# A nanobody on the helices and strands of a RelE/ParE family toxin

The surface this nanobody covered was formed by helices and neighbouring strands of a RelE/ParE family toxin, from a type II toxin-antitoxin system of an uncultured Sphingomonas species. Hydrophobic side chains lay there among charged ones, many of them arginines.

Target sequence: MLRFRTSEAAKADIRDIERYSRSAFGARAAGEYLRGLRGVFDRIVERPLAGAVVRQFADDLRSVGYRAHRIYYRIEGAEDLVVIRVLHQAQDAASILSDPQ

Starting nanobody: QVQLQESGGGSVQAGGSLKLSCAASGRTIDNLAVGWFRQAPGQDREFVATISTRGRTKYADSVKGRFTISRDNAKNTGYLQMNSLKPEDTAVYYCAADYDFYGNITENADYWGQGTQVTVSS

Folding the sequences together gives this model.
């Protein structure tokens, strides 16, 4: 049985996504984007092994795409499912994710 | 920028009930978790209850069975129903909101209200 959590860094990523989307595209568009993102989180919780393996950085690191972003998550030991980051495709994920957090 | 405004605090005799409201403005809260914390004089702020974006709830052991958190996204408002109140429930109650879809709100939450006083007398 896996416990689900969202890291503090990923929460900040989600906040930044909402703020950017609202500023660029309006409050309704931002809300819709976040609702879709929440739906991807639900699918990760339901099927944790479906995401693409990201071998570069750590054991059990996986990712799933959502529109312009990728959700990076980890299954830690036997018990924990953790969303680590939610990064825009233009960001340097290799640099960001290899940095100790 | 979400602004949170608590209301519904006041004084009540032990065994009584109060319902706190947390009205949000600036944005809808449908993609935010909502939580309640409280702080008695001279103590650290403590977790009371949280509700996720989809309605999952968590409670501190000290209030479980007596308090019920809820939300009404159409009214952009969270609620805390407090029953069977005890003098030890006396505190300033703070509403919080955070970008955690599953309701794991901590003291690092993004948004906080100003607090509303609840006083429970014997």
């Amino acid at each position: 049985m896996l416990r689900f959590r969202t890291s503090e860094a990923a929460k900040a990523d989600i906040r930044d996504i909402e703020r950017y989307s609202r500023s660029a595209f309006g409050a309704r568009a931002a809300g819709e984007y976040l609702r879709g993102l929440r739906g991807v989180f639900d699918r990760i919780v339901e099927r944790p092994l479906a995401g693409a393996v990201v071998r570069q950085f750590a054991d059990d690191l996986r990712s799933v795409g959502y529109r312009a972003h990728r959700i990076y998550y980890r299954i830690e030991g036997a018990e924990d499912l953790v969303v680590i980051r939610v990064l825009h495709q233009a960001q340097d994920a290799a640099s960001i994710l290899s940095d100790p957090q | 920028q979400v602004q949170l405004q608590e209301s519904g605090g006041g004084s009540v005799q032990a065994g009584g009930s109060l319902k706190l409201s947390c009205a949000a403005s600036g944005r809808t809260i449908d993609n935010l978790a909502v939580g309640w914390f409280r702080q008695a004089p001279g103590q650290d702020r403590e977790f009371v209850a949280t509700i996720s974006t989809r309605g999952r709830t968590k409670y501190a052991d000290s209030v479980k069975g007596r308090f019920t958190i809820s939300r009404d996204n159409a009214k952009n408002t969270g609620y805390l129903q407090m029953n069977s109140l005890k003098p030890e429930d006396t505190a300033v109650y703070y509403c919080a909101a955070d970008y955690d879809f599953y309701g794991n709100i901590t003291e690092n939450a993004d948004y906080w209200g100003q607090g509303t006083q609840v006083t429970v007398s014997s």

Residues are numbered sequentially along each chain, without an antibody numbering scheme. All structures and outcomes here came from computer prediction, and none from an experiment. Each mutant of the nanobody was built on, and compared with, the best design so far, called the template.

## CDR3 and CDR1 on the helices

Tyr99→Lys replaced a CDR3 ring that lay against the target's Ile14, Arg15, Glu18 and Leu34. It was predicted to diminish binding greatly, and no reliable binding pose emerged. Lysine probably could not reproduce the ring's broad packing, and would have brought positive charge near the target's Arg15.

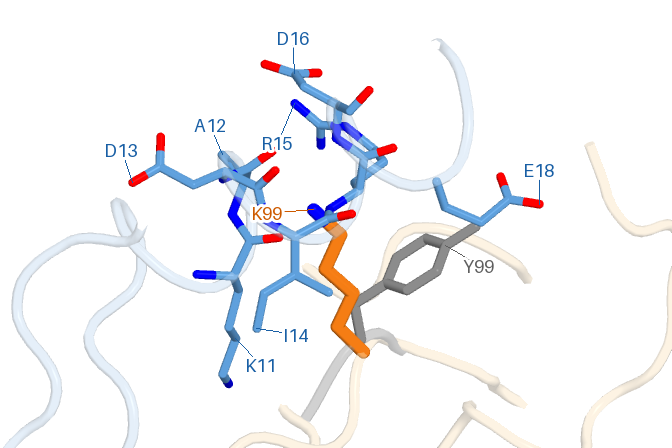
Tyr99→Lys laid onto the template's pose near target Lys11, Ile14, Arg15 and Glu18, with the old side chain gray, the new one orange and target residues blue. The close-ups each come from a single predicted structure, whose polar contacts are dashed; the text counts only contacts that most of the models share.

Asn31→Gly removed a CDR1 side chain. The asparagine had touched the target's Leu34 and hydrogen-bonded to its Arg38 and its Gly31 backbone. The mutant was predicted to destabilize the complex. Glycine only grazed Leu34, and the missing hydrogen bonds likely explained the cost.

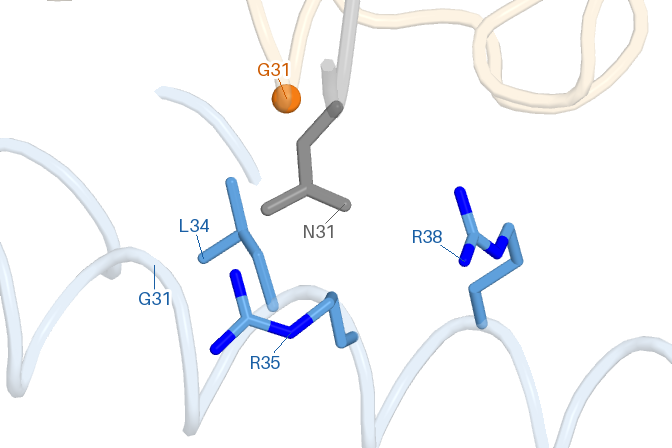
Asn31→Gly beside target Gly31, Leu34, Arg35 and Arg38.

## The hydrophobic patch between helix and strand

Arg56→Lys, Phe101→Trp and Tyr102→Phe came together. Arg56 in CDR2 had no lasting contact. In CDR3, Phe101 rested on the target's Ile14, Leu37, Arg38 and Phe41, while Tyr102 met its Phe4 and Val45 and hydrogen-bonded to its Asp42. The combination was predicted to boost binding, and all three mutations entered the template.

Lys56 also stayed clear of the target. Trp101 kept the old contacts and added the target's Leu34. Phe102 gave up the hydrogen bond but touched the target's Phe4, Arg5, Phe41, Val45 and Val83. Fuller hydrophobic packing plausibly outweighed the losses, which included polar links from the binder's Asp100 and Asn104 to the target's Lys11, though no single mutation could be credited.

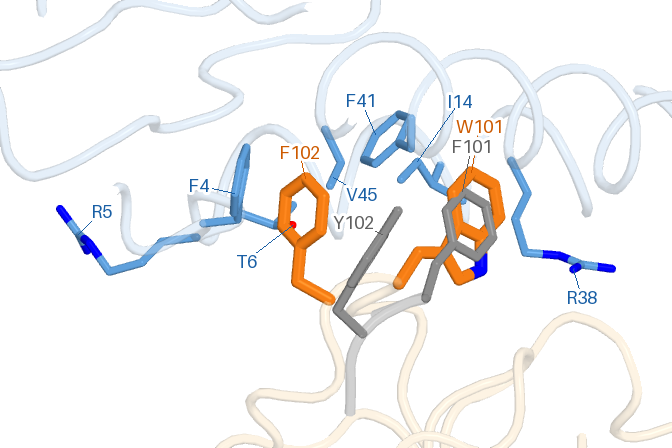
Phe101→Trp and Tyr102→Phe among target Phe4, Ile14, Arg38, Phe41 and Val45.

## The loops along the charged rim

The next mutant combined Arg54→Glu, Tyr99→Asp and Tyr111→Thr. Arg54 in CDR2 formed a salt bridge with the target's Asp42, Tyr99 lay across the helices, and Tyr111 brushed the target's Arg15. A large loss of binding was predicted, with no dependable pose. Placing an acid opposite Asp42 and removing the ring at 99 were both plausible causes.

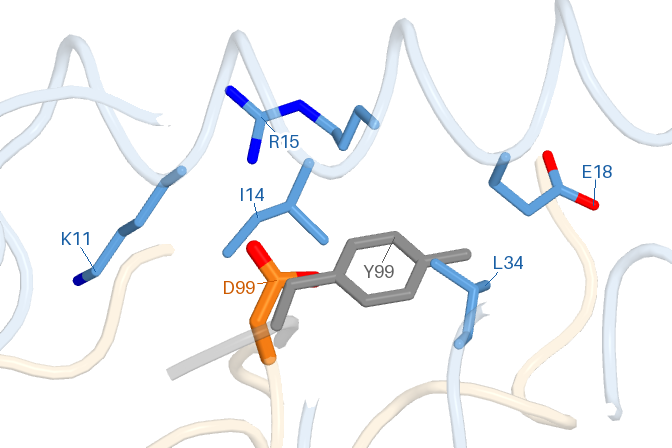
Tyr99→Asp near target Lys11, Ile14, Arg15, Glu18 and Leu34.

Tyr99→Asp also appeared with Asp30→Pro and Asp100→Glu. In this template, Asp30 in CDR1 paired with the target's Arg35, and Asp100 lightly touched its Thr6 and Lys11. These changes were predicted to destabilize the complex severely, and the nanobody could not be placed with confidence. The lost ring was again a suspect, although proline also removed a charge partner and might have bent CDR1.

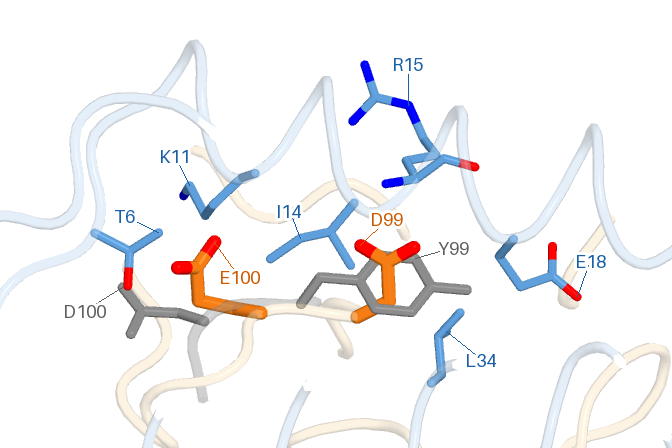
Tyr99→Asp and Asp100→Glu laid onto the template's pose near target Thr6, Lys11, Ile14, Arg15, Glu18 and Leu34.

Phe102→Asp, on its own, changed the ring lying among the target's Phe4, Phe41, Val45 and Val83. It was predicted to diminish binding sharply, leaving the pose uncertain. A short carboxylate probably could neither fill this greasy site nor make up for the water it would have to shed.

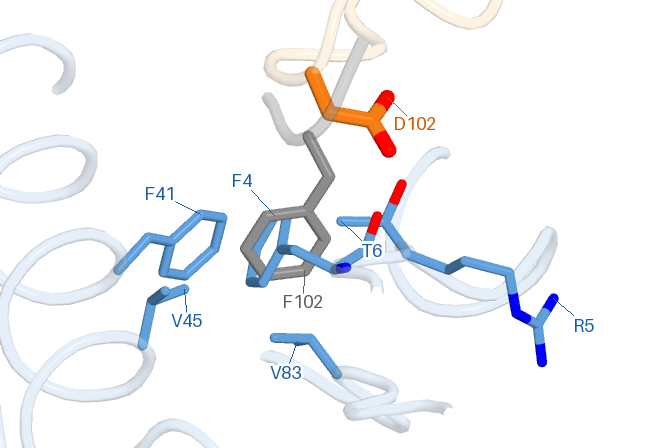
Phe102→Asp amid target Phe4, Arg5, Phe41, Val45 and Val83.

Asn31→Lys, Tyr99→Trp and Tyr111→Ala altered the hydrogen-bonding residue beside the target's Gly31 and Arg38, the ring on its Ile14, and a slight contact with its Arg15. The predicted complex was far less stable and had no trustworthy pose. Lysine might have been repelled by the nearby arginines, or tryptophan might have been too bulky.

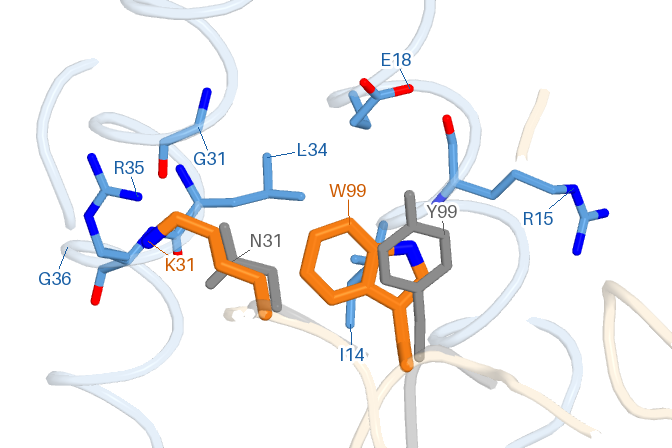
Tyr99→Trp and Asn31→Lys laid onto the template's pose near target Ile14, Arg15, Glu18, Gly31, Leu34 and Arg35.

Thr53→Asp, Arg54→Tyr and Asp100→His followed. Thr53 leaned on the target's Arg38, Arg54 paired with its Asp42, and Asp100 skimmed its Thr6 and Lys11. Predicted binding fell steeply, and no convincing pose remained. Any attraction between the new aspartate and Arg38 apparently failed to offset the other effects, which included removing the charge at 54.

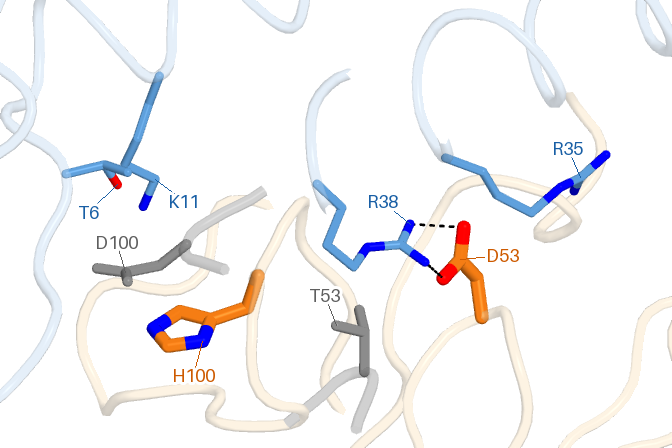
Asp100→His and Thr53→Asp near target Thr6, Lys11, Arg35 and Arg38.

Arg54→Val changed only the partner of the target's Asp42. It was predicted to diminish binding. Valine made no persistent contact, and the binder's Tyr99 lost touch with the target's Glu18 and Leu34. The long, positive arginine may therefore have helped seat the other loops as well.

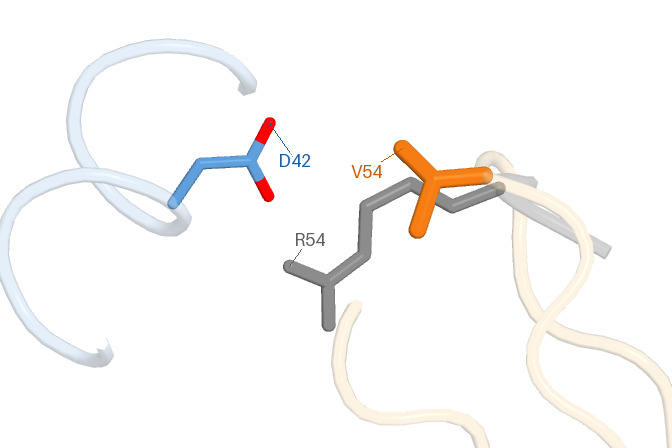
Arg54→Val opposite target Asp42.

## Polar groups at the edge of the patch

Asn31→Asp, Tyr99→Phe and Phe102→Tyr made small chemical changes to the residues on the target's Gly31 and Arg38, on its Ile14 and Leu34, and on its Phe4 and Phe41, respectively. Together they were predicted to destabilize the complex greatly.

Asp31 formed a salt bridge with the target's Arg38 but lost the backbone hydrogen bond. Phe99 kept only Ile14 and Arg15. Tyr102 hydrogen-bonded to Asp42 again but left Arg5, Phe41 and Val83. The binder's Asp30 also lost the target's Arg35, and Trp101 lost Leu34. The new polar bonds seemed a poor trade for so much packing.

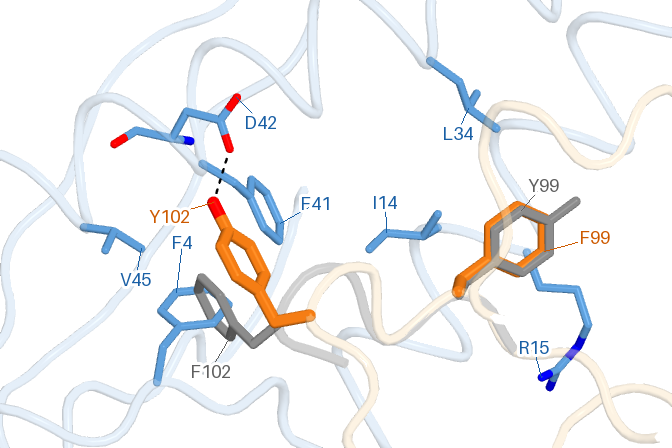
Phe102→Tyr and Tyr99→Phe among target Phe4, Ile14, Arg15, Leu34, Phe41, Asp42 and Val45.

Asp100→Arg, Phe102→Arg and Asp110→Gln replaced an acid near the target's Lys11, the ring by its Phe41, and a salt-bridge partner of its Arg15. The mutant was predicted to bind far more weakly and had no settled pose. Added positive charge likely suited this basic surface poorly, and position 102 had again traded a ring for a charge.

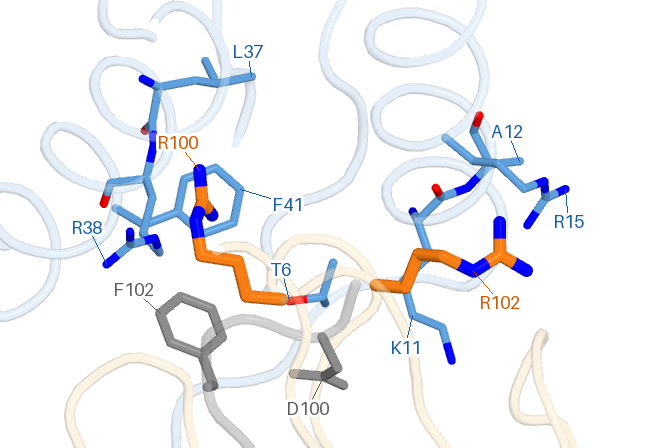
Phe102→Arg and Asp100→Arg laid onto the template's pose near target Thr6, Lys11, Arg15, Leu37, Arg38 and Phe41.

## Salt bridges and the contacts around them

Arg54→Thr put a small polar residue in place of the arginine paired with the target's Asp42. This was predicted to destabilize the complex. Threonine held no lasting contact. The binder's Asp30 lost the target's Arg35, Asn31 lost the Gly31 backbone, and Tyr99 gained Lys11 but lost Leu34, while the binder's Arg27 came near the target's Arg19. As with valine, losing the salt bridge seemed to shift the wider interface.

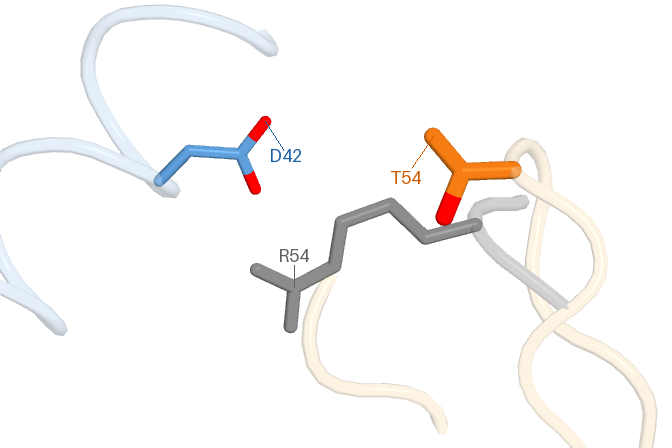
Arg54→Thr opposite target Asp42.

Asp98→Ile, Asp100→Tyr and Tyr111→Gly changed a CDR3 salt bridge to the target's Lys11 and faint contacts with its Thr6, Lys11 and Arg15. They were predicted to diminish binding drastically, with no credible pose. Removing both acids beside Lys11 was one likely reason, and glycine may also have loosened the loop.

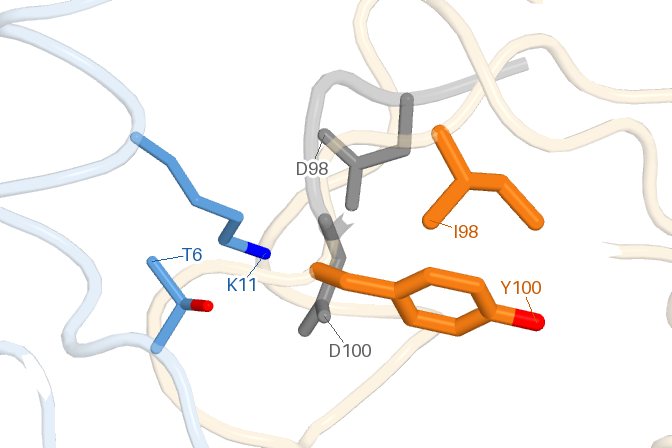
Asp100→Tyr and Asp98→Ile laid onto the template's pose by target Thr6 and Lys11.

Arg27→Glu reversed the charge of a CDR1 residue that formed a salt bridge with the target's Glu18 and sat near its Arg22. The mutation was predicted to stabilize the complex and was carried into the template. Glu27 still touched Glu18, now like charge against like, so the contacts did not readily explain the gain. Relief of repulsion from Arg22 and the generally basic surface was one possibility.

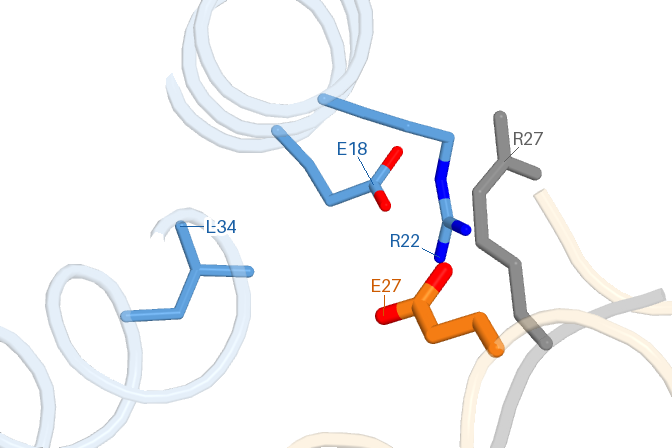
Arg27→Glu near target Glu18, Arg22 and Leu34.

Asp98→Ala, Phe102→Trp and Asn108→Thr were made on this new template. Asp98 paired with the target's Lys11, Phe102 filled the site by its Phe4 and Phe41, and Asn108 grazed its Glu8. Binding was predicted to be greatly diminished, and the pose became unreliable. The larger ring may have crowded its site, but the lost salt bridge could equally have been responsible.

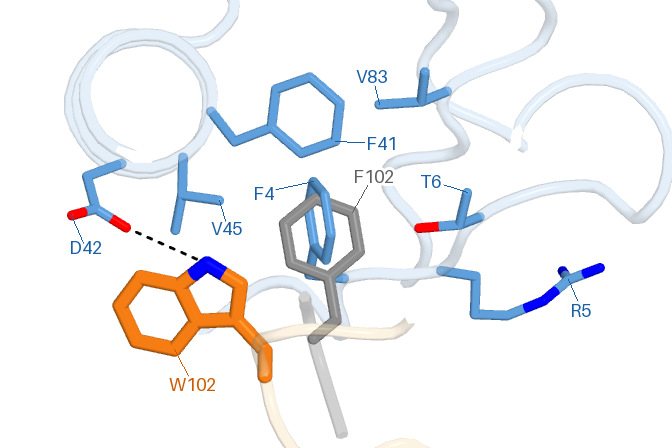
Phe102→Trp amid target Phe4, Arg5, Phe41, Asp42, Val45 and Val83.

Asn31→Ile, Asp98→Thr and Trp101→Met replaced the residue hydrogen-bonded to the target's Gly31 and Arg38, the partner of its Lys11, and the ring spanning its Ile14, Leu34, Leu37, Arg38 and Phe41. The mutant was predicted to destabilize the complex. Ile31 touched Leu34 and Arg35 without hydrogen bonding, Thr98 had no lasting contact, and Met101 missed both leucines. The binder's Glu27 also left the target's Glu18. New contacts from the binder's Thr28 to Arg35 and from Asp110 to Arg15 apparently did not compensate.

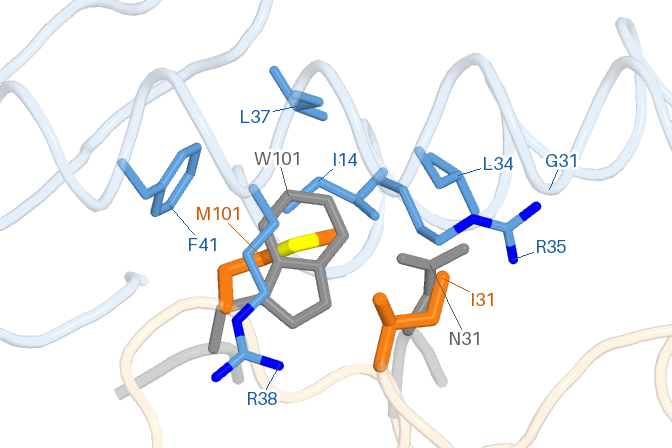
Trp101→Met and Asn31→Ile among target Ile14, Gly31, Leu34, Leu37, Arg38 and Phe41.

## The whole interface

The best design carried Arg27→Glu, Arg56→Lys, Phe101→Trp and Tyr102→Phe. It was predicted to bind far better than the starting nanobody, and its interface was modelled with confidence.

Final nanobody: QVQLQESGGGSVQAGGSLKLSCAASGETIDNLAVGWFRQAPGQDREFVATISTRGKTKYADSVKGRFTISRDNAKNTGYLQMNSLKPEDTAVYYCAADYDWFGNITENADYWGQGTQVTVSS

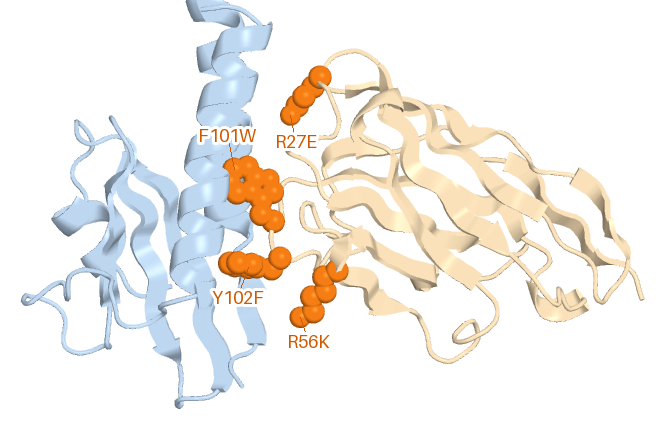
The final complex, with the target pale blue, the binder pale orange and side chains that differ from the start as orange spheres.

The predictions favored an aromatic CDR3 core: Tyr99 over the target's Ile14, Arg15 and Leu34, Trp101 between its Ile14, Leu37 and Phe41, and Phe102 against its Phe4, Val45 and Val83. The support for tryptophan at 101 came only from combined mutations.

Around that core, they favored Asn31 hydrogen-bonding to the target's Gly31 backbone and Arg38, and Arg54 reaching its Asp42. Glutamate was preferred to arginine at binder position 27. The binder's Asp30, Asp98 and Asp110 paired with the target's Arg35, Lys11 and Arg15, although none was tested alone.

The changes to avoid, by these predictions, were charged replacements for the rings at 99 and 102, loss of the side chain at 31, and short neutral residues at 54. Mutants that added polar bonds while giving up hydrophobic packing also fared poorly.